Q: The target is a MORN repeat protein from Tenacibaculum: MRTVFILLFVFSSVNILAQKTTWYDNNWKEVKQTEAVFYVPMPKKVKNGYWIVKFYKNGNRYLEGYSSNSKINNELFEGIVNYYDIHGALSKKVSYKNGIINGPKRTYFKTGELQSLGRFKNGKENGVWKTFYKNGKIKTRGKYKDGEKVGIWKTFYKNVY

The starting binder is a nanobody, numbered sequentially: QVQLQESGGGLVQAGGSLRLSCAASGRTFFIIGMGWYRQAPGKERELVATINFAGSTNYADSVRGRFTIARDNAKNTVYLQMNSLNPEDTAVYYCNAKAYSGETGADYYYWGQGTQVTVSS

Predicted complex (target, then binder):
Amino acid sequence: MRTVFILLFVFSSVNILAQKTTWYDNNWKEVKQTEAVFYVPMPKKVKNGYWIVKFYKNGNRYLEGYSSNSKINNELFEGIVNYYDIHGALSKKVSYKNGIINGPKRTYFKTGELQSLGRFKNGKENGVWKTFYKNGKIKTRGKYKDGEKVGIWKTFYKNVY
Amino acid sequence: QVQLQESGGGLVQAGGSLRLSCAASGRTFFIIGMGWYRQAPGKERELVATINFAGSTNYADSVRGRFTIARDNAKNTVYLQMNSLNPEDTAVYYCNAKAYSGETGADYYYWGQGTQVTVSS
Repeated sequence: MRTVFILLFVFSSVNILAQKTTWYDNNWKEVKQTEAVFYVPMPKKVKNGYWIVKFYKNGNRYLEGYSSNSKINNELFEGIVNYYDIHGALSKKVSYKNGIINGPKRTYFKTGELQSLGRFKNGKENGVWKTFYKNGKIKTRGKYKDGEKVGIWKTFYKNVY
Repeated sequence: QVQLQESGGGLVQAGGSLRLSCAASGRTFFIIGMGWYRQAPGKERELVATINFAGSTNYADSVRGRFTIARDNAKNTVYLQMNSLNPEDTAVYYCNAKAYSGETGADYYYWGQGTQVTVSS
């Protein structure tokens, strides 16, 4: 059990000073603001690590999550990282351990319904994986082991009605 | 919490100009965007202009070409330059800010107390 202390570590100032924000192109190379499609505020120091947020240039979030370091684009994410599309819709939730995908992953249709659910172990798909139709009914189900499909994979077709 | 302090309102003759300022202070992780709204007597509050951190702007049709919004990100301050004012621009002007709080996934909106702009004919 972990207590998440969401401390506003002292960004207190009369002016709410903008920390150094960095700007990135579509390949995540640091560029001038005029060439950027993303921007990243300085990571916010929290207990034992940093809260990371990255924005599309339009101000919508691209991702947010906790990292044990502050190295933008070389983060050591820990726990759940949320990813969003350019219109602000949640697109996926990905679990990390020491910067490597590990644990549950969920993806969502643009309209918000669960699209897929599965797990990773040390960066590779592992265990039961499911995909869904927008109406919530299962579309596919099967297992991975060490990133490879194993056993029988079932496809469930929509009813005509 | 974020506090917004407007300044620069007042009385001006038609055809004149005013510049409004609004400084944000207090505690938040990041201010995503800032803007100006106005409310004339008997009317609903309406958007005037917004500007995001990257400098992208949006204007109400009624002010486009006459008003210019600008933002100083280092000072967390937004400005509204109002030119060619007419009596229909008379209203209380409110500063607004959209702040990212972090871990909660929620954005918060903050409002200033407002500054009166009066345009006489």

A: Every structure and binding effect here is computed rather than measured.

Q: In the first trial, is the binder with the edit Y100→V predicted to bind better or worse than the start?

A: Far worse, with no reliable pose. In CDR3, Y100 hydrogen-bonds to target W51 and E64 and packs against W51, V53, F55 and R61. Valine has neither the ring nor the hydroxyl, which probably explains the loss.

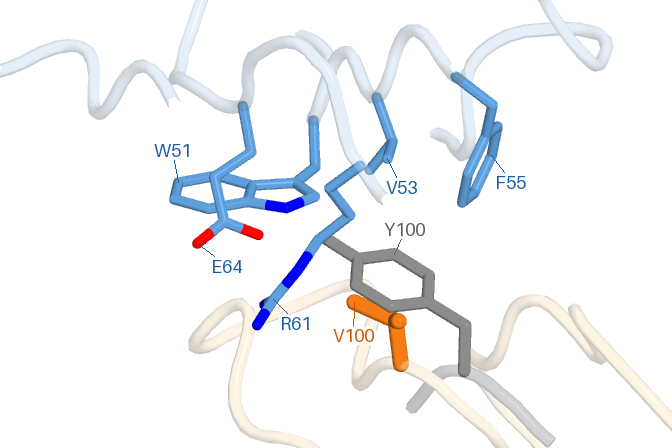
Y100→V beside target W51, F55 and E64, with old side chains gray, new ones orange and target residues blue. These views use one predicted model apiece and draw its polar contacts as dashes; the discussion ignores those that don't recur across predictions.

Q: Is predicted binding preserved, improved or reduced after T28→D/S56→D/G105→R?

A: Improved, making this the current lead. In CDR1, D28 trades threonine's contact with target I16 for a salt bridge to K44. In CDR3, R105 keeps the backbone hydrogen bond to target R61 and adds packing on W51, while CDR2's D56 only grazes K57. The pose shifts, and binder F29 leaves target K44, W51 and V53. Charge pairing and added packing may both help, but no edit is isolated.

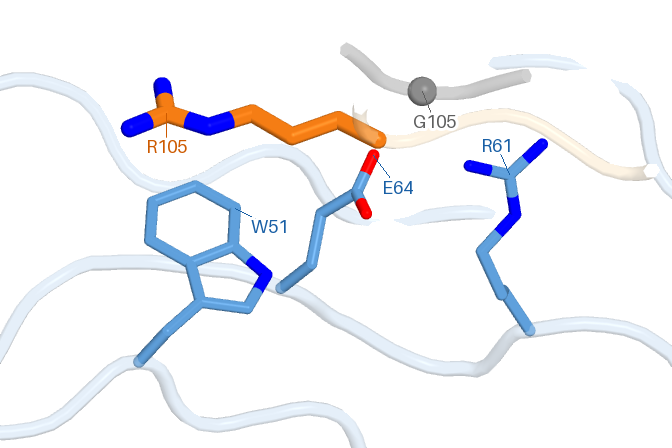
G105→R with target W51, R61 and E64.

Q: Does N52→L/A54→L/D107→H compromise predicted binding?

A: Yes, severely, and no convincing pose emerges. In CDR2, N52 brushes target K57 and N58, while A54 nestles against W23 and K57, its backbone hydrogen-bonding to Q33. CDR3's D107 forms a salt bridge with target R61. Leucines may crowd CDR2, and histidine removes the negative charge.

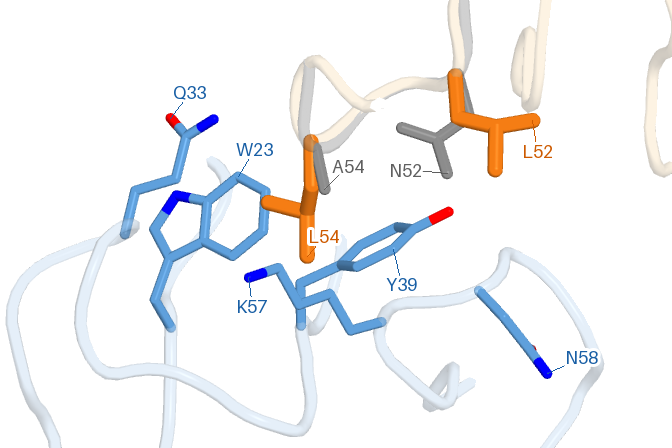
A54→L and N52→L overlaid on the earlier pose, near target W23, Q33 and K57.

Q: Would G33→E/Y109→N be expected to strengthen the grip?

A: Yes, and it becomes the current lead. Neither CDR1 position 33 nor CDR3 position 109 touches the target steadily, before or after, so contacts don't explain the gain.

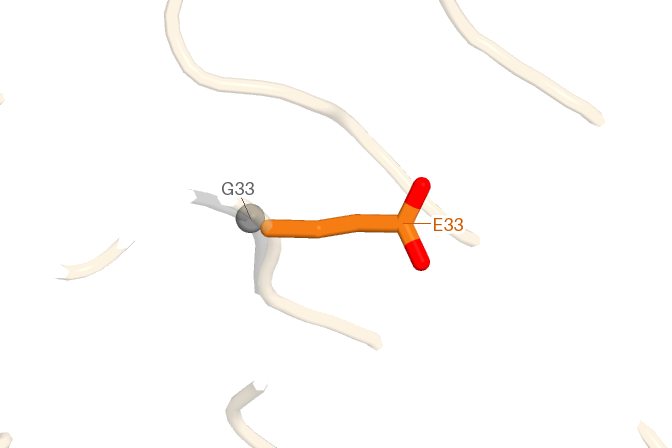
G33→E, with no target residue close enough to draw.

Q: Should F53→V/G55→V/Y100→G bind better or worse than the current lead?

A: Far worse in prediction, without a dependable pose. The edits remove CDR2's F53 ring from target T21, W23 and Y39, along with the whole Y100 side chain. Binder G55 has no stable contact to lose. Losing both aromatics is the likely cause.

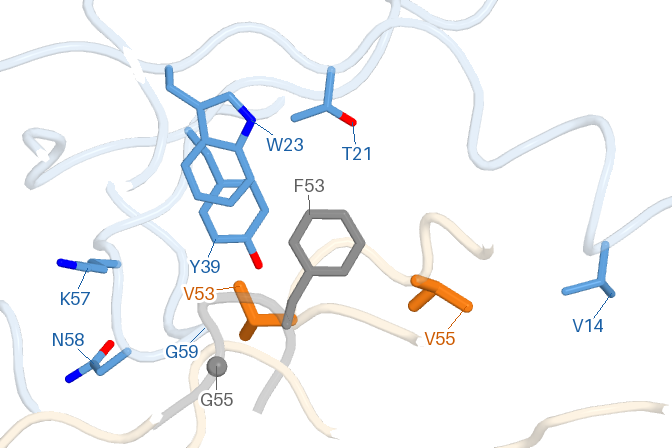
F53→V and G55→V near target T21, W23 and Y39.

Q: Does R27→L/F30→I preserve, improve or reduce modelled binding?

A: It reduces it. In CDR1, F30 lies against target Y39, P41 and F55; isoleucine keeps P41 and F55 but misses Y39, suggesting that the ring's reach matters. Binder position 27 makes no lasting contact either way.

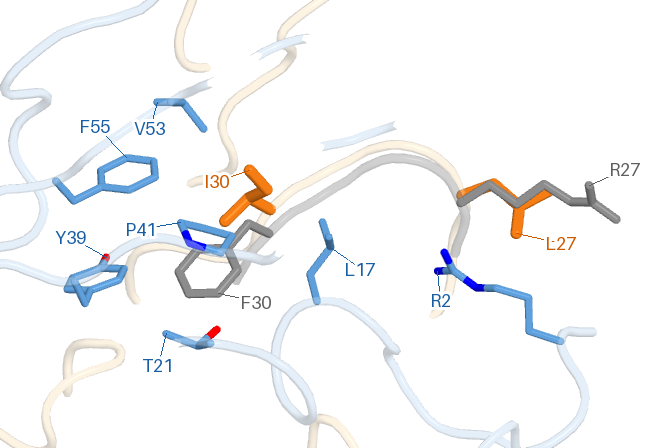
F30→I and R27→L near target Y39, P41 and F55.

Q: Is F30→L/Y100→N predicted to compromise binding?

A: Yes, heavily, leaving no credible pose. Leucine replaces the ring against target Y39, P41 and F55. Asparagine can hydrogen-bond, but is probably too short to stand in for tyrosine at target W51 and E64.

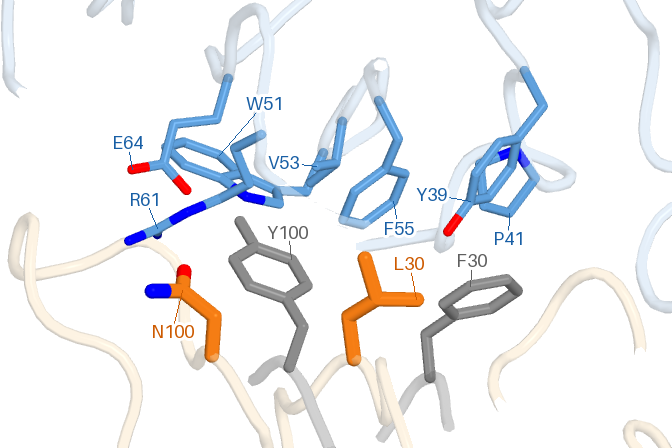
Y100→N and F30→L among target Y39, W51, F55 and E64.

Q: Would A54→G/D56→G tighten the predicted grip?

A: No, it weakens it. Without alanine's methyl, G54 only skims target W23, Q33 and K57, and glycines may loosen the loop. Binder position 56 has no steady partner in either form. Binder R105 also loses target R61 and E64. New contacts, from binder F30 to target L17, N52 to N58 and D107 to R61, evidently don't compensate.

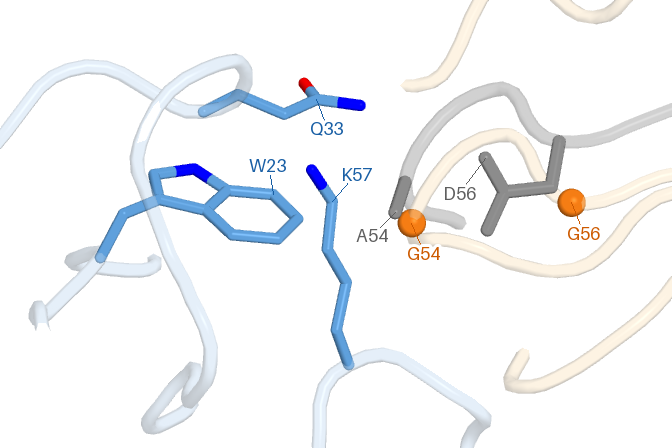
A54→G and D56→G beside target W23, Q33 and K57.

Q: Is D28→E/N52→S/F53→R expected to bind better or worse?

A: Much worse, in a shifted pose. E28 keeps the salt bridge to target K44 but not the packing, and S52 loses the light touch on K57 and N58. R53 retains target W23 and Y39 and gains a backbone hydrogen bond to Q33, but loses T21. A charged side chain may suit this aromatic patch poorly.

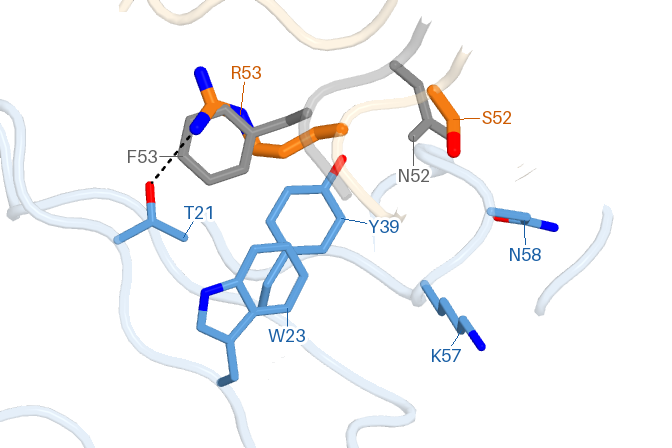
F53→R and N52→S near target T21, W23, Y39 and K57.

Q: Is computed binding preserved, improved or reduced with F29→T/Y100→V/D107→Y?

A: Greatly reduced, with no trustworthy pose. In the current lead, F29 has no steady contact and D107 merely brushes target R61. Y100→V is damaging alone, so losing the tyrosine's ring and hydrogen bonds could suffice here.

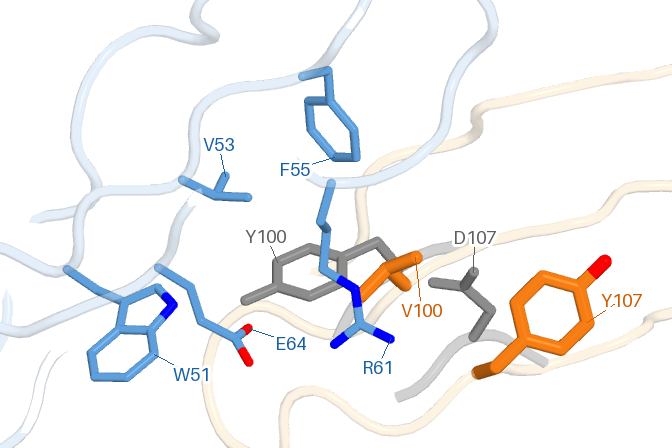
Y100→V and D107→Y overlaid on the earlier pose, near target W51, R61 and E64.

Q: Does G102→F compromise binding in the prediction?

A: No, it's an improvement and becomes the current lead. CDR3's G102 hardly reaches target W51, whereas phenylalanine packs against K44, W51 and V53, the patch binder F29 vacated earlier. The pose shifts and binder R105 loses target E64, but covering this largely nonpolar surface apparently outweighs that.

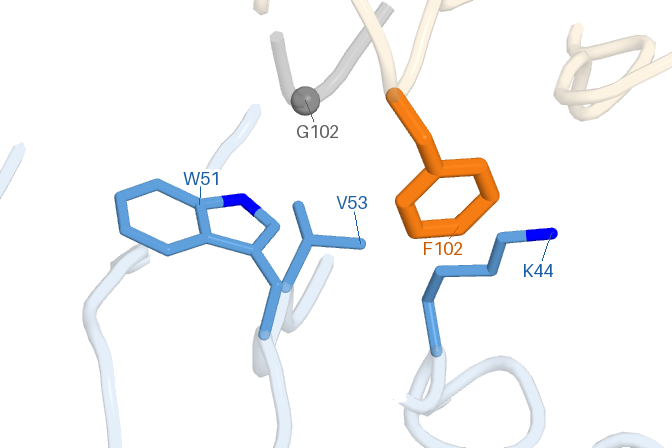
G102→F with target K44, W51 and V53.

Q: Would F30→V/F53→L strengthen the modelled hold?

A: No, it weakens it. Of target Y39, P41 and F55, V30 keeps only P41. L53 retains target W23 and Y39 and adds a backbone hydrogen bond to Q33, but gives up T21. Smaller hydrophobic side chains seem to underfill these sites.

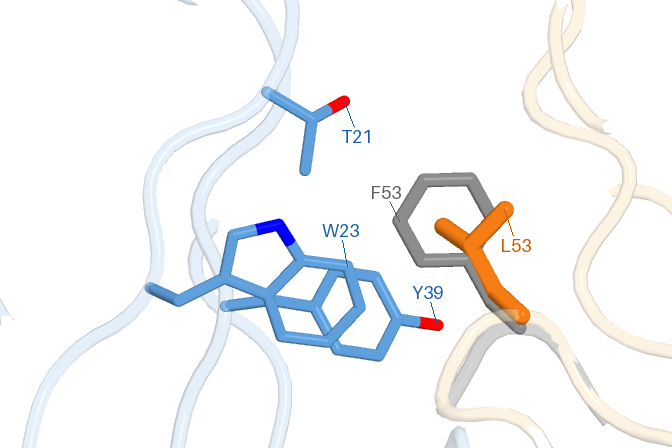
F53→L with target T21, W23 and Y39.

Q: Would I32→E/F102→L be predicted to bind better or worse?

A: Far worse, and the pose moves. CDR1's I32 rests on target F55 and G59, but E32 ends up at I86. L102 leaves target K44, W51 and V53 for V37, K57 and N58, and binder Y100 loses F55. A charge facing F55 may be costly, though the smaller residue at 102 could contribute.

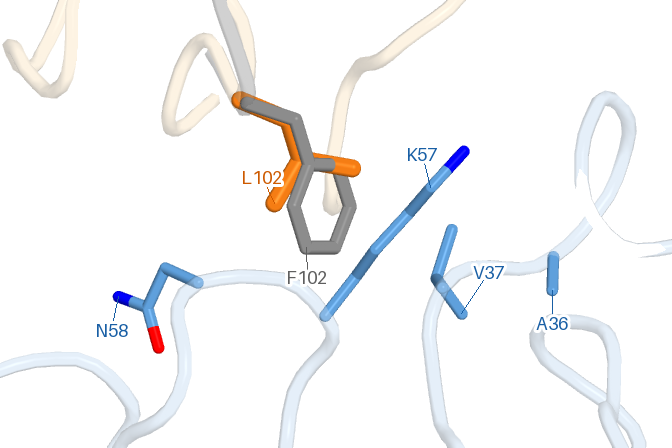
F102→L, with the old binder overlaid on the new pose, near target V37, K57 and N58.

Q: Does I32→T preserve, improve or reduce predicted binding?

A: It preserves it, and the current lead stays. Threonine, compact and branched like isoleucine, keeps target F55 and G59. Binder framework residue N76 gains a hydrogen bond to target N15, and D107 a salt bridge to R61, with no clear net benefit.

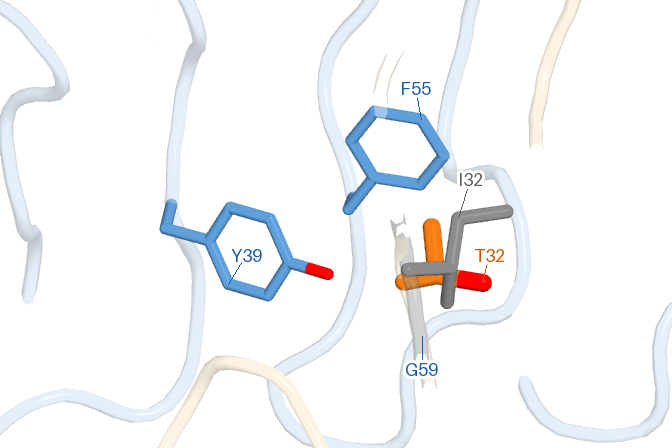
I32→T with target Y39, F55 and G59.

Q: Is I32→Y expected to compromise binding?

A: Yes, badly. The nanobody adopts a different pose, with Y32 away from target F55 and G59 and just grazing N26. Since isoleucine and threonine both fit, the ring is probably too bulky.

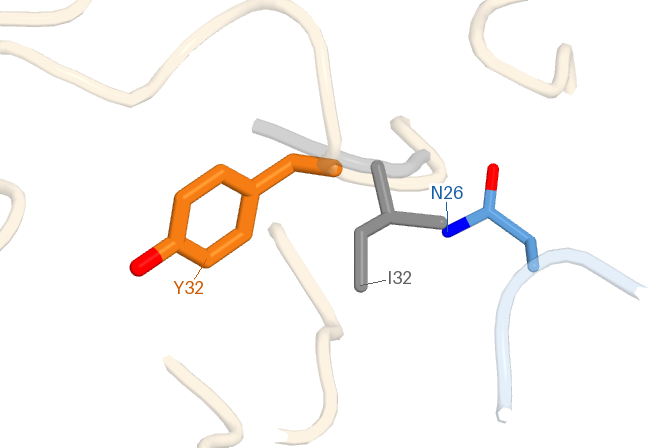
I32→Y, with the old binder overlaid on the new pose, near target N26.

Q: Would I32→Y/A54→K/R105→I strengthen the computed grip?

A: No, it weakens it sharply, and no pose is reliable. Tyrosine at 32 is already harmful alone. Lysine may add crowding and repulsion where A54 meets target W23 and K57, while isoleucine replaces the arginine lying against W51.

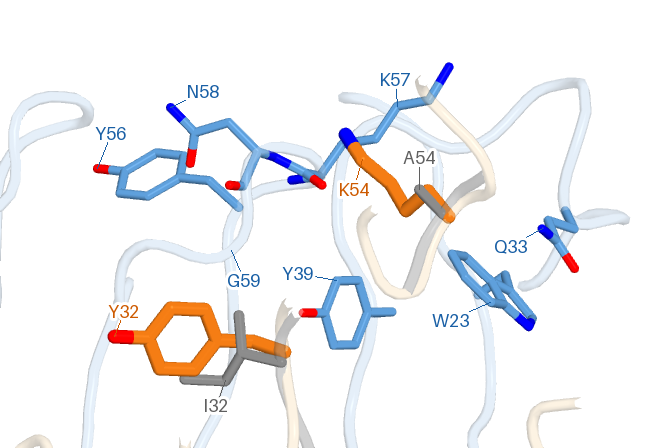
A54→K and I32→Y overlaid on the earlier pose, near target W23, K57 and G59.

Q: Is N52→T/F53→L predicted to bind better or worse?

A: Worse. T52 loses asparagine's faint contact with target K57 and N58. L53 again holds target W23 and Y39 and bonds to Q33 through its backbone, but misses T21, consistent with a site that prefers the broader ring.

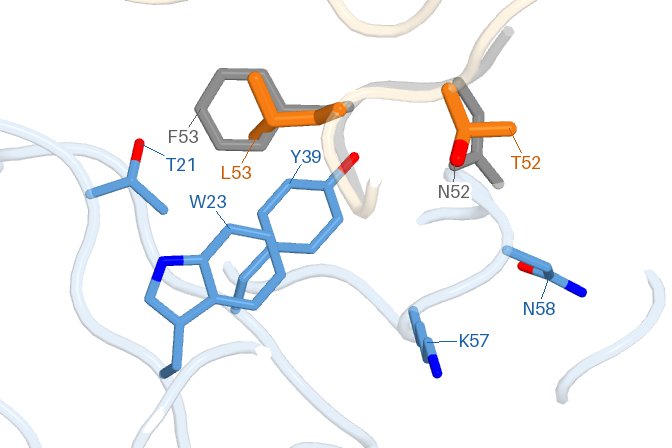
F53→L and N52→T near target T21, W23, Y39 and N58.

Q: Is modelled binding preserved, improved or reduced after F53→A/F102→L?

A: Greatly reduced. A53 keeps only target Y39, and L102 holds K44 and W51 but loses V53. As the pose shifts, binder F30 swaps target Y39 for V53, and Y100 loses F55. Replacing both rings with smaller side chains probably leaves too little packing.

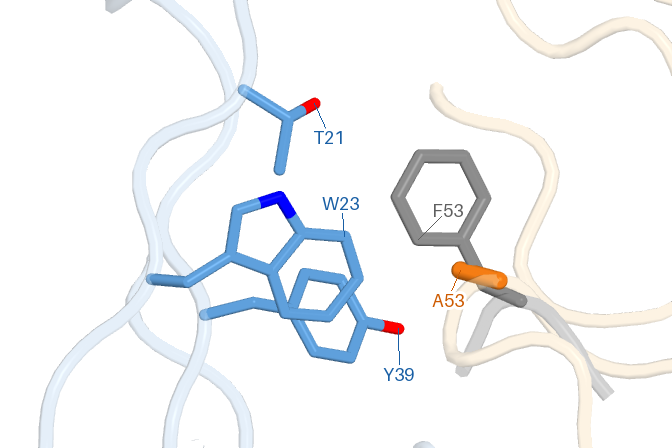
F53→A with target T21, W23 and Y39.

Q: Which design is best overall?

A: The one carrying T28→D/G33→E/S56→D/G102→F/G105→R/Y109→N. It has a confidently modelled interface and is predicted to bind far better than the start.

Its sequence is: QVQLQESGGGLVQAGGSLRLSCAASGRDFFIIEMGWYRQAPGKERELVATINFAGDTNYADSVRGRFTIARDNAKNTVYLQMNSLNPEDTAVYYCNAKAYSFETRADYNYWGQGTQVTVSS

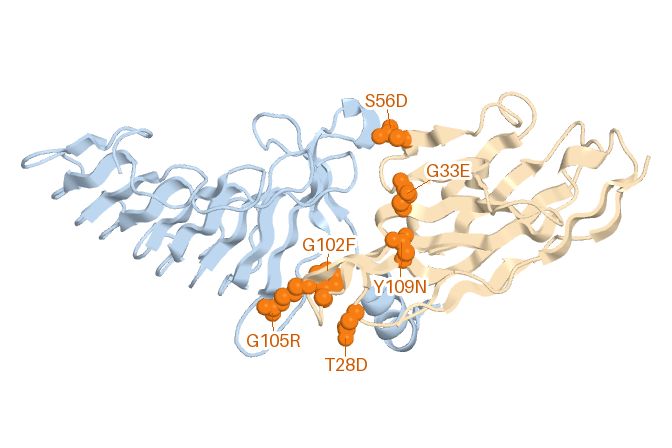
The final complex, target pale blue and binder pale orange, with side chains changed from the start as orange spheres.

Q: What does this target want from a binder?

A: The predictions favor aromatic rings spread across its strands. Binder Y100 packs on target V53, F55 and R61 while hydrogen-bonding to W51 and E64, and F102 covers K44, W51 and V53. Binder F30 meets target Y39, P41 and F55, and F53 meets T21, W23 and Y39. Single edits support Y100 and F102; the case for F30 and F53 rests on combined edits.

Between the rings, compact residues are favored: isoleucine or threonine at 32, against target F55 and G59, and alanine at 54, against W23 and K57. Binder D28 pairs with target K44 and R105 lies against W51, though their benefits are not separated.

The predictions argue against shrinking the aromatics or adding bulk at 32. Less certainly, they disfavor charge at 32 or 53, and either glycine or large side chains at 54.